The target is a LUD domain-containing protein from Bacteroidota. Its site combines a largely hydrophobic strand, whose backbone offers hydrogen bonds, with neighbouring helices and loops that display aromatic side chains.

Target sequence: MNTREKILEAVLKNQPPTTPLPDISMFKGDQNNLAEQYMKVFKTIGGSAYHVDDIAAARNLIKEHFDTTKRVVTTLAEMTEMAEHLSPDIDPHSYENIELAIIRAHFGVAENGAVWLTEELMGQRIIPYICQHLAVVISEDSIVPTLHEAYEKIGAGDYGFGGFIAGPSKTADIEQALVLGAHGPLTMTVFIVR

Starting binder, a nanobody of 120 residues: QVQLQESGGGLVQAGGSLRLSCAASGSTFTFNYMGWYRQAPGKEREQVAGIDSDGRAYYADSVKGRFTISRDNDTVYLQMNSLKPEDTAVYYCAAFYLRGSFLALPEAYWGQGTQVTVSS

Backbone model:
Amino acid sequence: MNTREKILEAVLKNQPPTTPLPDISMFKGDQNNLAEQYMKVFKTIGGSAYHVDDIAAARNLIKEHFDTTKRVVTTLAEMTEMAEHLSPDIDPHSYENIELAIIRAHFGVAENGAVWLTEELMGQRIIPYICQHLAVVISEDSIVPTLHEAYEKIGAGDYGFGGFIAGPSKTADIEQALVLGAHGPLTMTVFIVR
Amino acid sequence: QVQLQESGGGLVQAGGSLRLSCAASGSTFTFNYMGWYRQAPGKEREQVAGIDSDGRAYYADSVKGRFTISRDNDTVYLQMNSLKPEDTAVYYCAAFYLRGSFLALPEAYWGQGTQVTVSS
């Protein structure tokens, strides 16, 4: 039995102490440190992350790191000079061979590297699944420390369809998605805009 | 058919203690996060405490040091000590599950609530 298993076993058998628990508010963190924490975690789960001053810097990095001569789609007005604008009114079957999708997320979660996004921000719910590469833009100020704060922000809001994405598609996800014709992206890049 | 049932509420004098429990039934999965929320008359529902599947606990500033959350599988407990009249509210249990892998879709489940009244 390893040390983690011993600790978990003790927690399950014992009542919480009557003394104050250790202060875990440090996970809620300083907003200036949350972007750095997000980037560190996101890189460990297989993604690429950039902290940029503005959207133009993100646009320049996209041109540098991705083949924009192939099909690029976006929901961001700031990217339409190099990317096809996604519309909910267009037949989703017309979206083939998407090399790169550039979308926005509502917020990031520093502890696990997730972003929260809804169908509106995806353009259509299939876009994150069918692109080869996914680029996501979030505001630095949007990043919350933990899933606790994330669930608080989501609340009971009427978003329809939404979810968390934490990193690119894994091998097991790809194998499952091939049956459905959708596999998720091979890479995922997050731009944190100041 | 997931159902959450709270128990342990009641009337207590200021400085007293109560222990709330919430049992989840009908799930075939482990919840990623379970927590306690409260709503006083005329106020918005607020998060009180939460606990994830790894046992990591979170507390609102107003209850730190007085309340302790704990979890045994799909049952979550809230030990409330040094109760104040300001803690008077209906307490709701909530449980969250993230369905899927690449795009994880949240499912939220709520109990019907249990009244806690702290007299001065």

Residues are numbered sequentially along each chain, without an antibody numbering scheme. All structures and binding effects described here are computed, and none is measured. Each design is compared with the working design, the best so far, which at first is the starting nanobody.

Phe96, in the binder's CDR3 loop, rests against target Tyr151. Is it true that Phe96Asp would leave binding unaffected?

Prediction: No, binding is expected to drop sharply. No reliable pose emerges, so the new contacts are unknown. A small, charged carboxylate is probably a poor substitute for a ring packed against another ring.

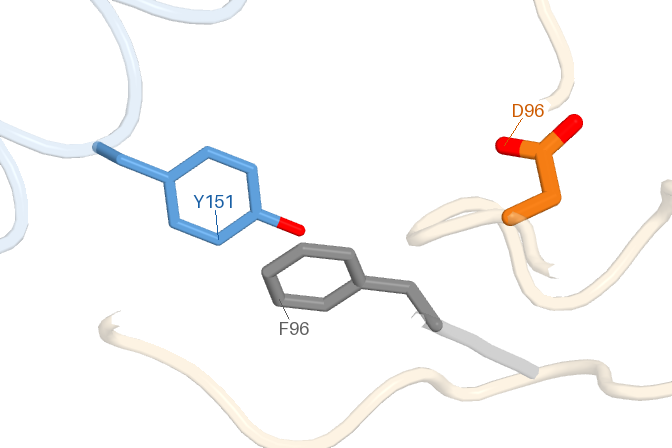
Phe96Asp beside target Tyr151, with the old side chain gray, the new one orange and the target blue. Only one of the repeated predictions is pictured each time, with dashes for its possible hydrogen bonds; the description keeps to bonds found in a majority of the models.

In CDR3, Ala104 makes a backbone hydrogen bond with target Phe164, and Pro106 touches target Trp116. Which label fits Ala104Ser + Pro106Leu: beneficial, detrimental or neutral?

Prediction: Beneficial, with a large computed gain, and this becomes the working design. Ser104 keeps the backbone bond, while Leu106 contacts target Trp116 and Ile154 and pairs its backbone with that of Gly162. The binder shifts: its Tyr37 and Arg45 gain hydrogen bonds to the target backbone, and its Gln47 and Tyr58 lose some packing. Leucine has the backbone NH that proline lacks, which may extend the strand pairing, but neither replacement is tested alone.

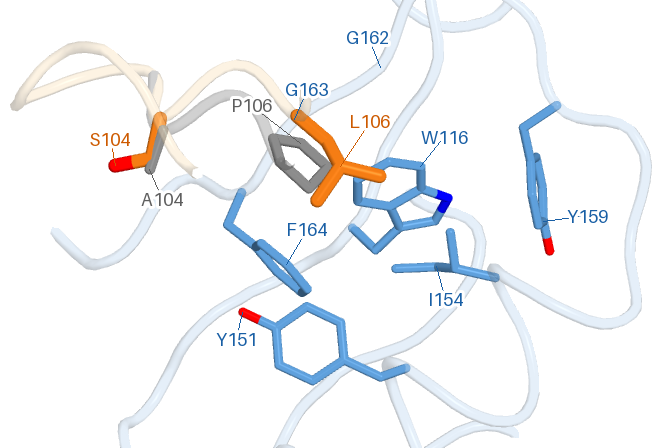
Ala104Ser + Pro106Leu with target Trp116, Ile154, Gly162 and Phe164.

Tyr33 in CDR1 hydrogen-bonds to target His148 and lies against both His148 and Tyr151. If you were considering ordering Tyr33Ser, should you expect better or worse binding?

Prediction: Worse; modelled binding drops. Ser33 retains only the Tyr151 contact, and the pose moves. Serine seems too short to reach His148, and a new salt bridge from binder Arg56 to target Glu111 does not make up the difference.

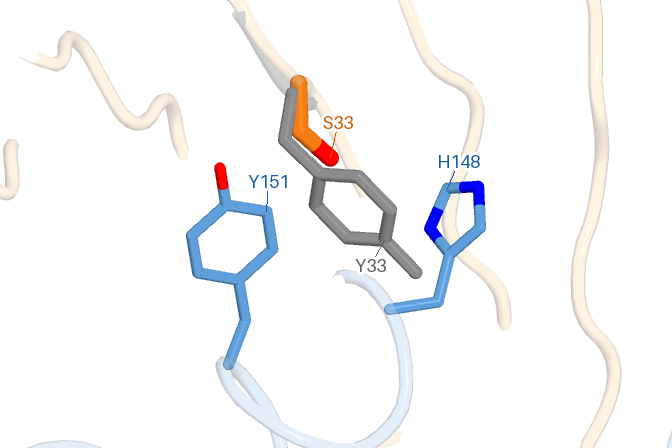
Tyr33Ser near target His148 and Tyr151, with the old binder laid onto the new pose.

Tyr59 in CDR2 only grazes target His148. Would Tyr59Arg bind more weakly or more strongly than the working design?

Prediction: Probably neither; the two are computed to be roughly equal, and Tyr59 stays. The pose shifts, and Arg59 finds no lasting partner on the target, suggesting that this position contributes little.

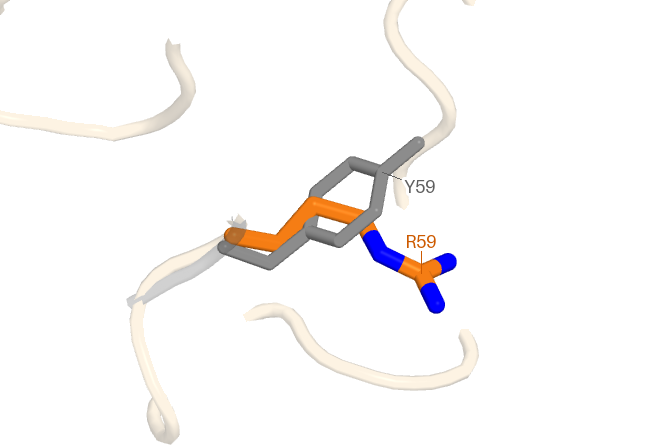
Tyr59Arg, with the old binder laid onto the new pose and no target residue close enough to draw.

Leu106 in CDR3 nestles against target Trp116 and Ile154 and bonds to the Gly162 backbone. Is Leu106Trp an upgrade?

Prediction: No, a large downgrade in predicted binding. Trp106 keeps those contacts and adds target Tyr151 and Phe164, but the binder moves and its Arg45 loses a hydrogen bond to target Gly155. The bulky ring may fit only by displacing its surroundings, so additional contacts need not mean a better fit.

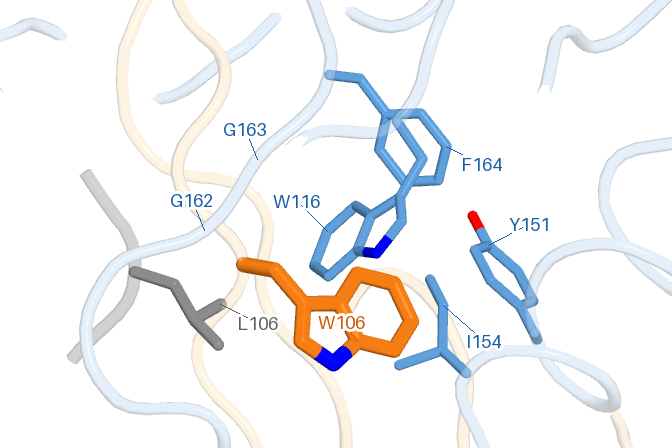
Leu106Trp among target Trp116, Tyr151, Ile154 and Phe164.

Phe102 in CDR3 sits among target Pro128, Tyr129, Ile165, Gly184 and Pro185. How would Phe102Leu change engagement with the target?

Prediction: It weakens modelled engagement. In an altered pose, Leu102 keeps Tyr129 and Pro185 and reaches target Ser169, but loses the rest. A broad, flat ring probably covers this nonpolar patch better than a branched chain.

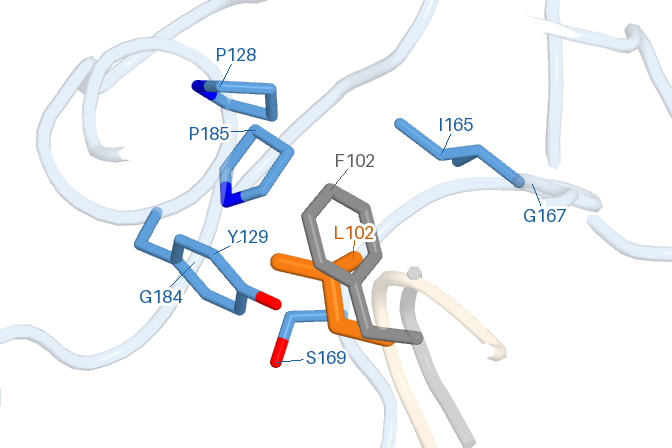
Phe102Leu with target Pro128, Tyr129, Ile165, Ser169 and Pro185.

Asn32 in CDR1 makes only glancing contact with target Tyr151. Is it true that Asn32Phe would leave binding unaffected?

Prediction: No, predicted binding falls steeply. Phe32 packs against target Leu147 and Tyr151, while binder Tyr37 and Arg45 let go of target Gly155. These mixed changes do not readily explain so large a drop.

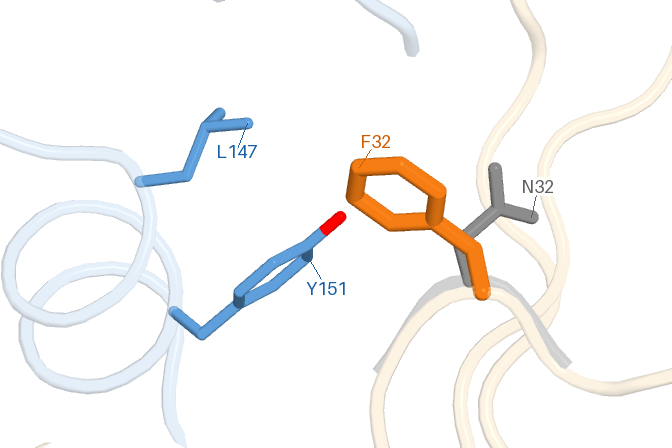
Asn32Phe beside target Leu147 and Tyr151, with the old binder laid onto the new pose.

Tyr58 in CDR2 leans on target His148. Is Tyr58Glu beneficial, detrimental or neutral?

Prediction: Neutral for computed binding, so the working design keeps tyrosine. Glu58 still touches His148, suggesting that this contact does not require a ring.

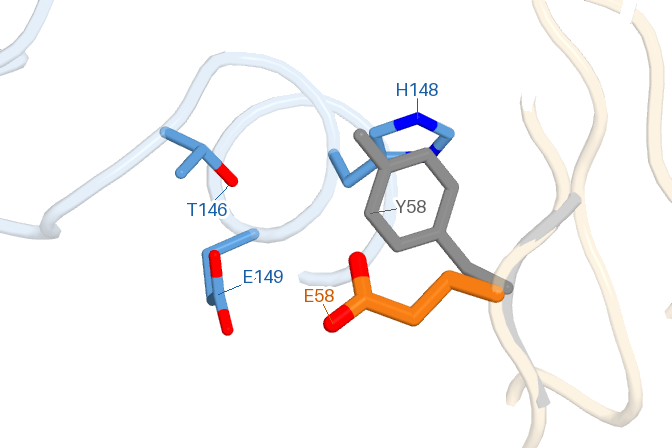
Tyr58Glu near target Thr146, His148 and Glu149, with the old binder laid onto the new pose.

Binder Tyr33 engages target His148 and Tyr151, and binder Leu106 packs against target Trp116 and Ile154. Before ordering Tyr33Val + Leu106Thr, would you expect better or worse binding?

Prediction: Much worse; expected binding drops a long way. The pose shifts, and Val33 loses His148. Thr106 trades Ile154 for Tyr151, keeps its Gly162 bond and adds a backbone hydrogen bond to target Tyr159. Less side-chain coverage at both positions is a plausible cause, though their shares cannot be separated.

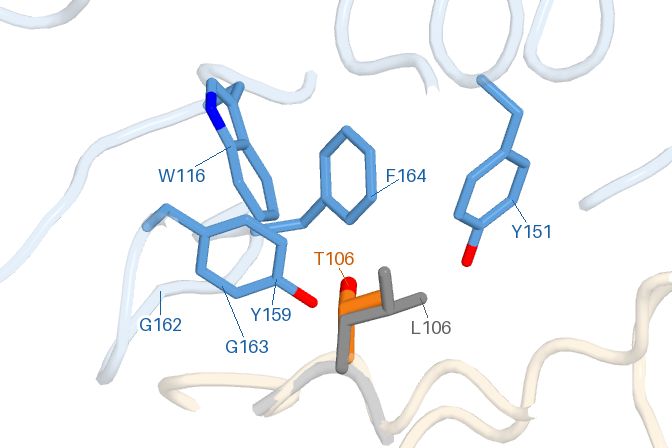
Leu106Thr near target Trp116, Tyr151, Tyr159 and Gly162, with the old binder laid onto the new pose.

In CDR3, Ser101 hydrogen-bonds to target Asp173, and Leu103 contacts target Met122, Tyr129, Gly163 and Ile165. Would Ser101Arg + Leu103Phe bind more weakly or more strongly?

Prediction: Probably neither; predicted binding is about equal, and the pair is not carried forward. Arg101 gives up the Asp173 bond and touches target Asn14. Phe103 keeps leucine's partners and adds target Leu117, Phe161 and Gly162. A gain may offset a loss, or both replacements may simply be tolerated.

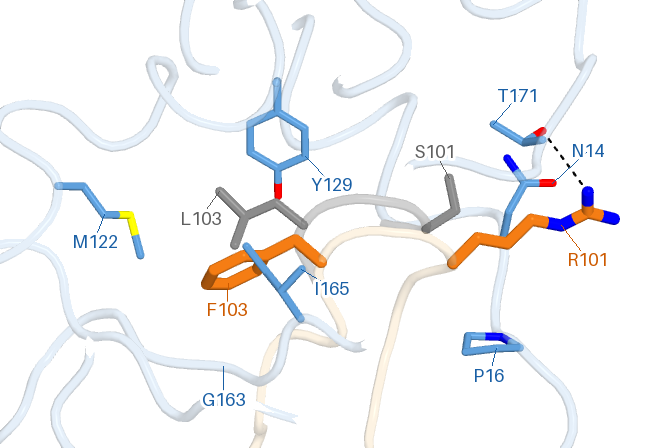
Ser101Arg + Leu103Phe with target Asn14, Met122, Tyr129 and Ile165.

Binder Tyr58 still rests on target His148. Is Tyr58Leu an upgrade?

Prediction: No, a downgrade in modelled binding. Leu58 maintains the contact, but binder Tyr33 loses its hydrogen bond to His148. Since glutamate is tolerated here, a polar group at position 58 may help preserve the arrangement around that histidine.

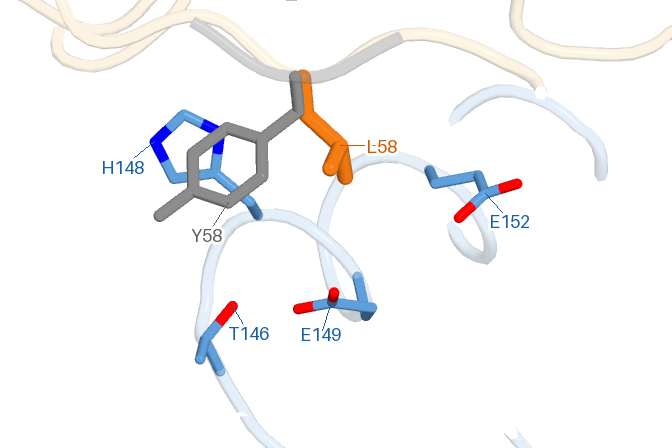
Tyr58Leu beside target Thr146, His148, Glu149 and Glu152.

Binder Tyr33 covers target His148 and Tyr151 and hydrogen-bonds to the histidine. How would Tyr33Trp change engagement?

Prediction: It strengthens predicted engagement, and Trp33 joins the working design. It preserves both contacts and the hydrogen bond. Binder Arg56 gains a salt bridge to target Glu111 and binder Leu103 reaches target Phe161, although binder Tyr37 and Arg45 release target Gly155. A large ring with a hydrogen-bond donor probably suits this helix surface, consistent with the poorer serine and valine designs.

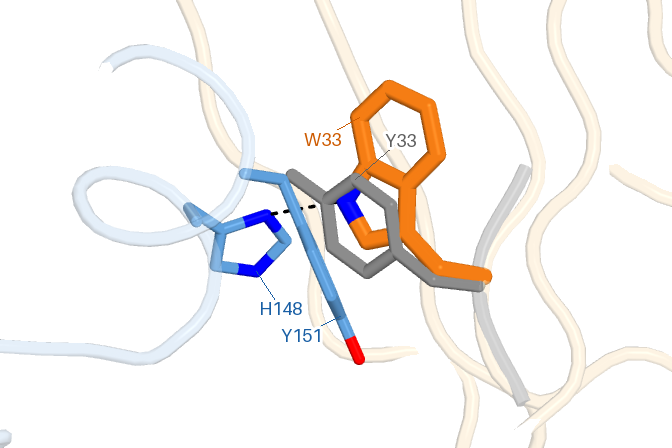
Tyr33Trp against target His148 and Tyr151, with the old binder laid onto the new pose.

Leu103 in CDR3 now touches target Met122, Tyr129, Phe161, Gly163 and Ile165. Is it true that Leu103Pro would leave binding unaffected?

Prediction: No, computed binding drops heavily. Pro103 holds only Tyr129 and Ile165, the pose changes, and binder Trp33 loses its bond to target His148. Proline likely underfills the hydrophobic patch and constrains the loop just before the strand pairing.

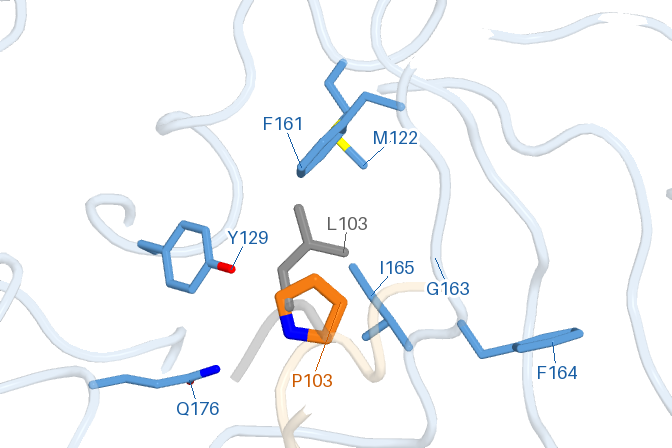
Leu103Pro among target Met122, Tyr129, Phe161 and Ile165.

Leu105 in CDR3 lies against target Phe161. Which label suits Leu105Asn: beneficial, detrimental or neutral?

Prediction: Detrimental, with a large predicted loss. The binder cannot be placed with confidence, so no new contacts can be assigned. A polar amide presumably matches the phenyl ring less well than leucine does.

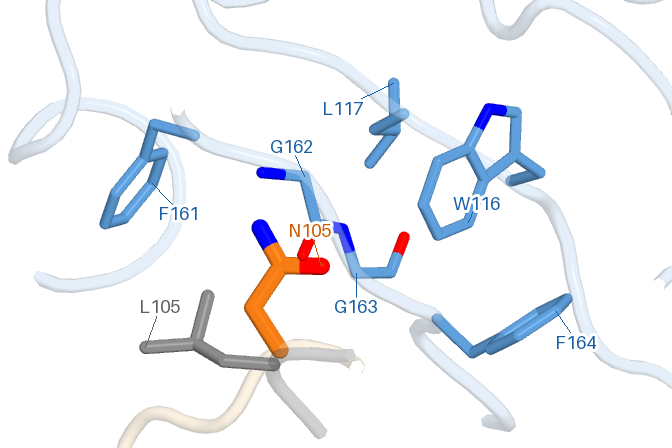
Leu105Asn laid onto the earlier pose, near target Trp116, Leu117 and Phe161.

In CDR3, Phe96 meets target Tyr151, and Ser101 hydrogen-bonds to target Asp173. If you ordered Phe96Trp + Ser101Pro, would you expect better or worse binding?

Prediction: Far worse; modelled binding falls, and no dependable pose results. Tryptophan may crowd its neighbours, while proline removes a hydroxyl and restricts the loop. Either or both could be responsible.

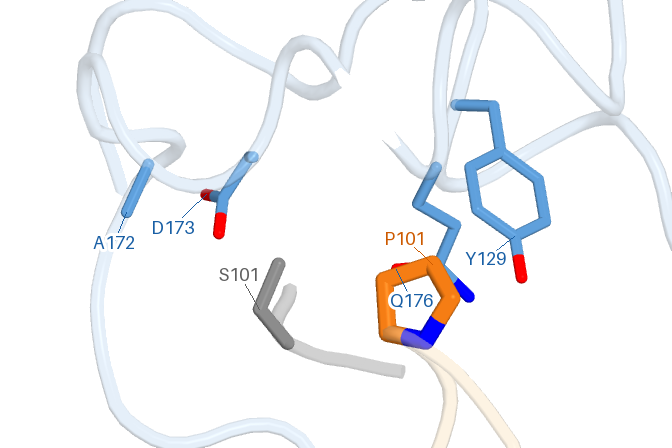
Ser101Pro laid onto the earlier pose, near target Tyr129, Ala172, Asp173 and Gln176.

Tyr58 in CDR2 now contacts target Leu21 and His148, while Arg99 in CDR3 has no consistent target partner. Would Tyr58Arg + Arg99Tyr bind more weakly or more strongly?

Prediction: Weaker binding is expected. Arg58 keeps His148, loses Leu21 and forms salt bridges with target Glu149 and Glu152, while Tyr99 just brushes target Lys13. Binder Leu106 also loses its packing against target Tyr159. Salt bridges may repay little of the cost of shedding water, but the drop cannot be assigned to either replacement alone.

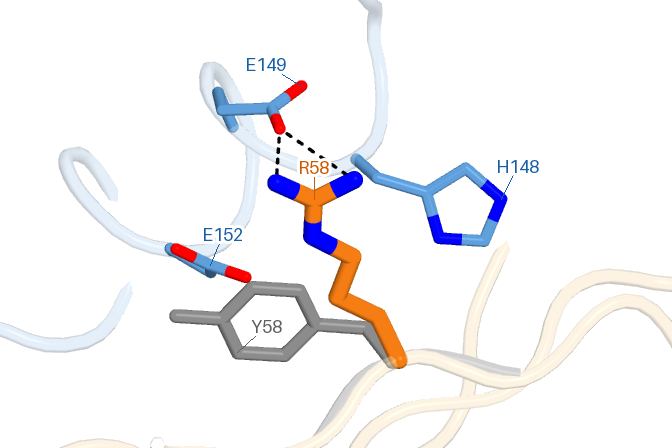
Tyr58Arg near target His148, Glu149 and Glu152, with the old binder laid onto the new pose.

The best design overall carries Tyr33Trp + Ala104Ser + Pro106Leu. It is predicted to bind far better than the starting nanobody, with a confidently modelled interface.

Final sequence: QVQLQESGGGLVQAGGSLRLSCAASGSTFTFNWMGWYRQAPGKEREQVAGIDSDGRAYYADSVKGRFTISRDNDTVYLQMNSLKPEDTAVYYCAAFYLRGSFLSLLEAYWGQGTQVTVSS

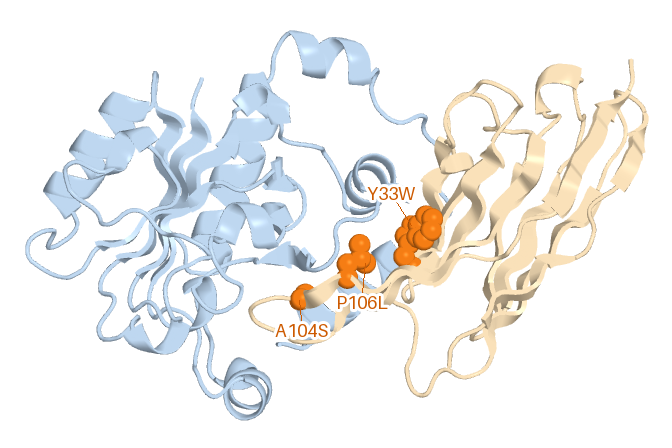
The whole final complex, with the target pale blue, the binder pale orange and the side chains that differ from the start as orange spheres.

Against this target, the predictions favor a CDR3 that pairs with the target's strand, through backbone bonds from binder positions 104 and 106 to target Phe164 and Gly162. Around that pairing they favor well-fitted hydrophobic side chains on the binder: phenylalanine at 96 and 102, and leucine at 103, 105 and 106. Phenylalanine at 103 is tolerated alongside Arg101, and the separate value of Ser104 is unknown.

At target His148 and Tyr151, they favor a large, hydrogen-bonding aromatic at binder position 33, with tryptophan the best tried, supported by tyrosine or glutamate at 58. They disfavor charge or polarity at the hydrophobic contacts (binder Asp96 or Asn105), smaller side chains at 33 or 102, proline at 103, leucine at 58, and bulky rings at 32 or 106, even where those rings touch more of the target.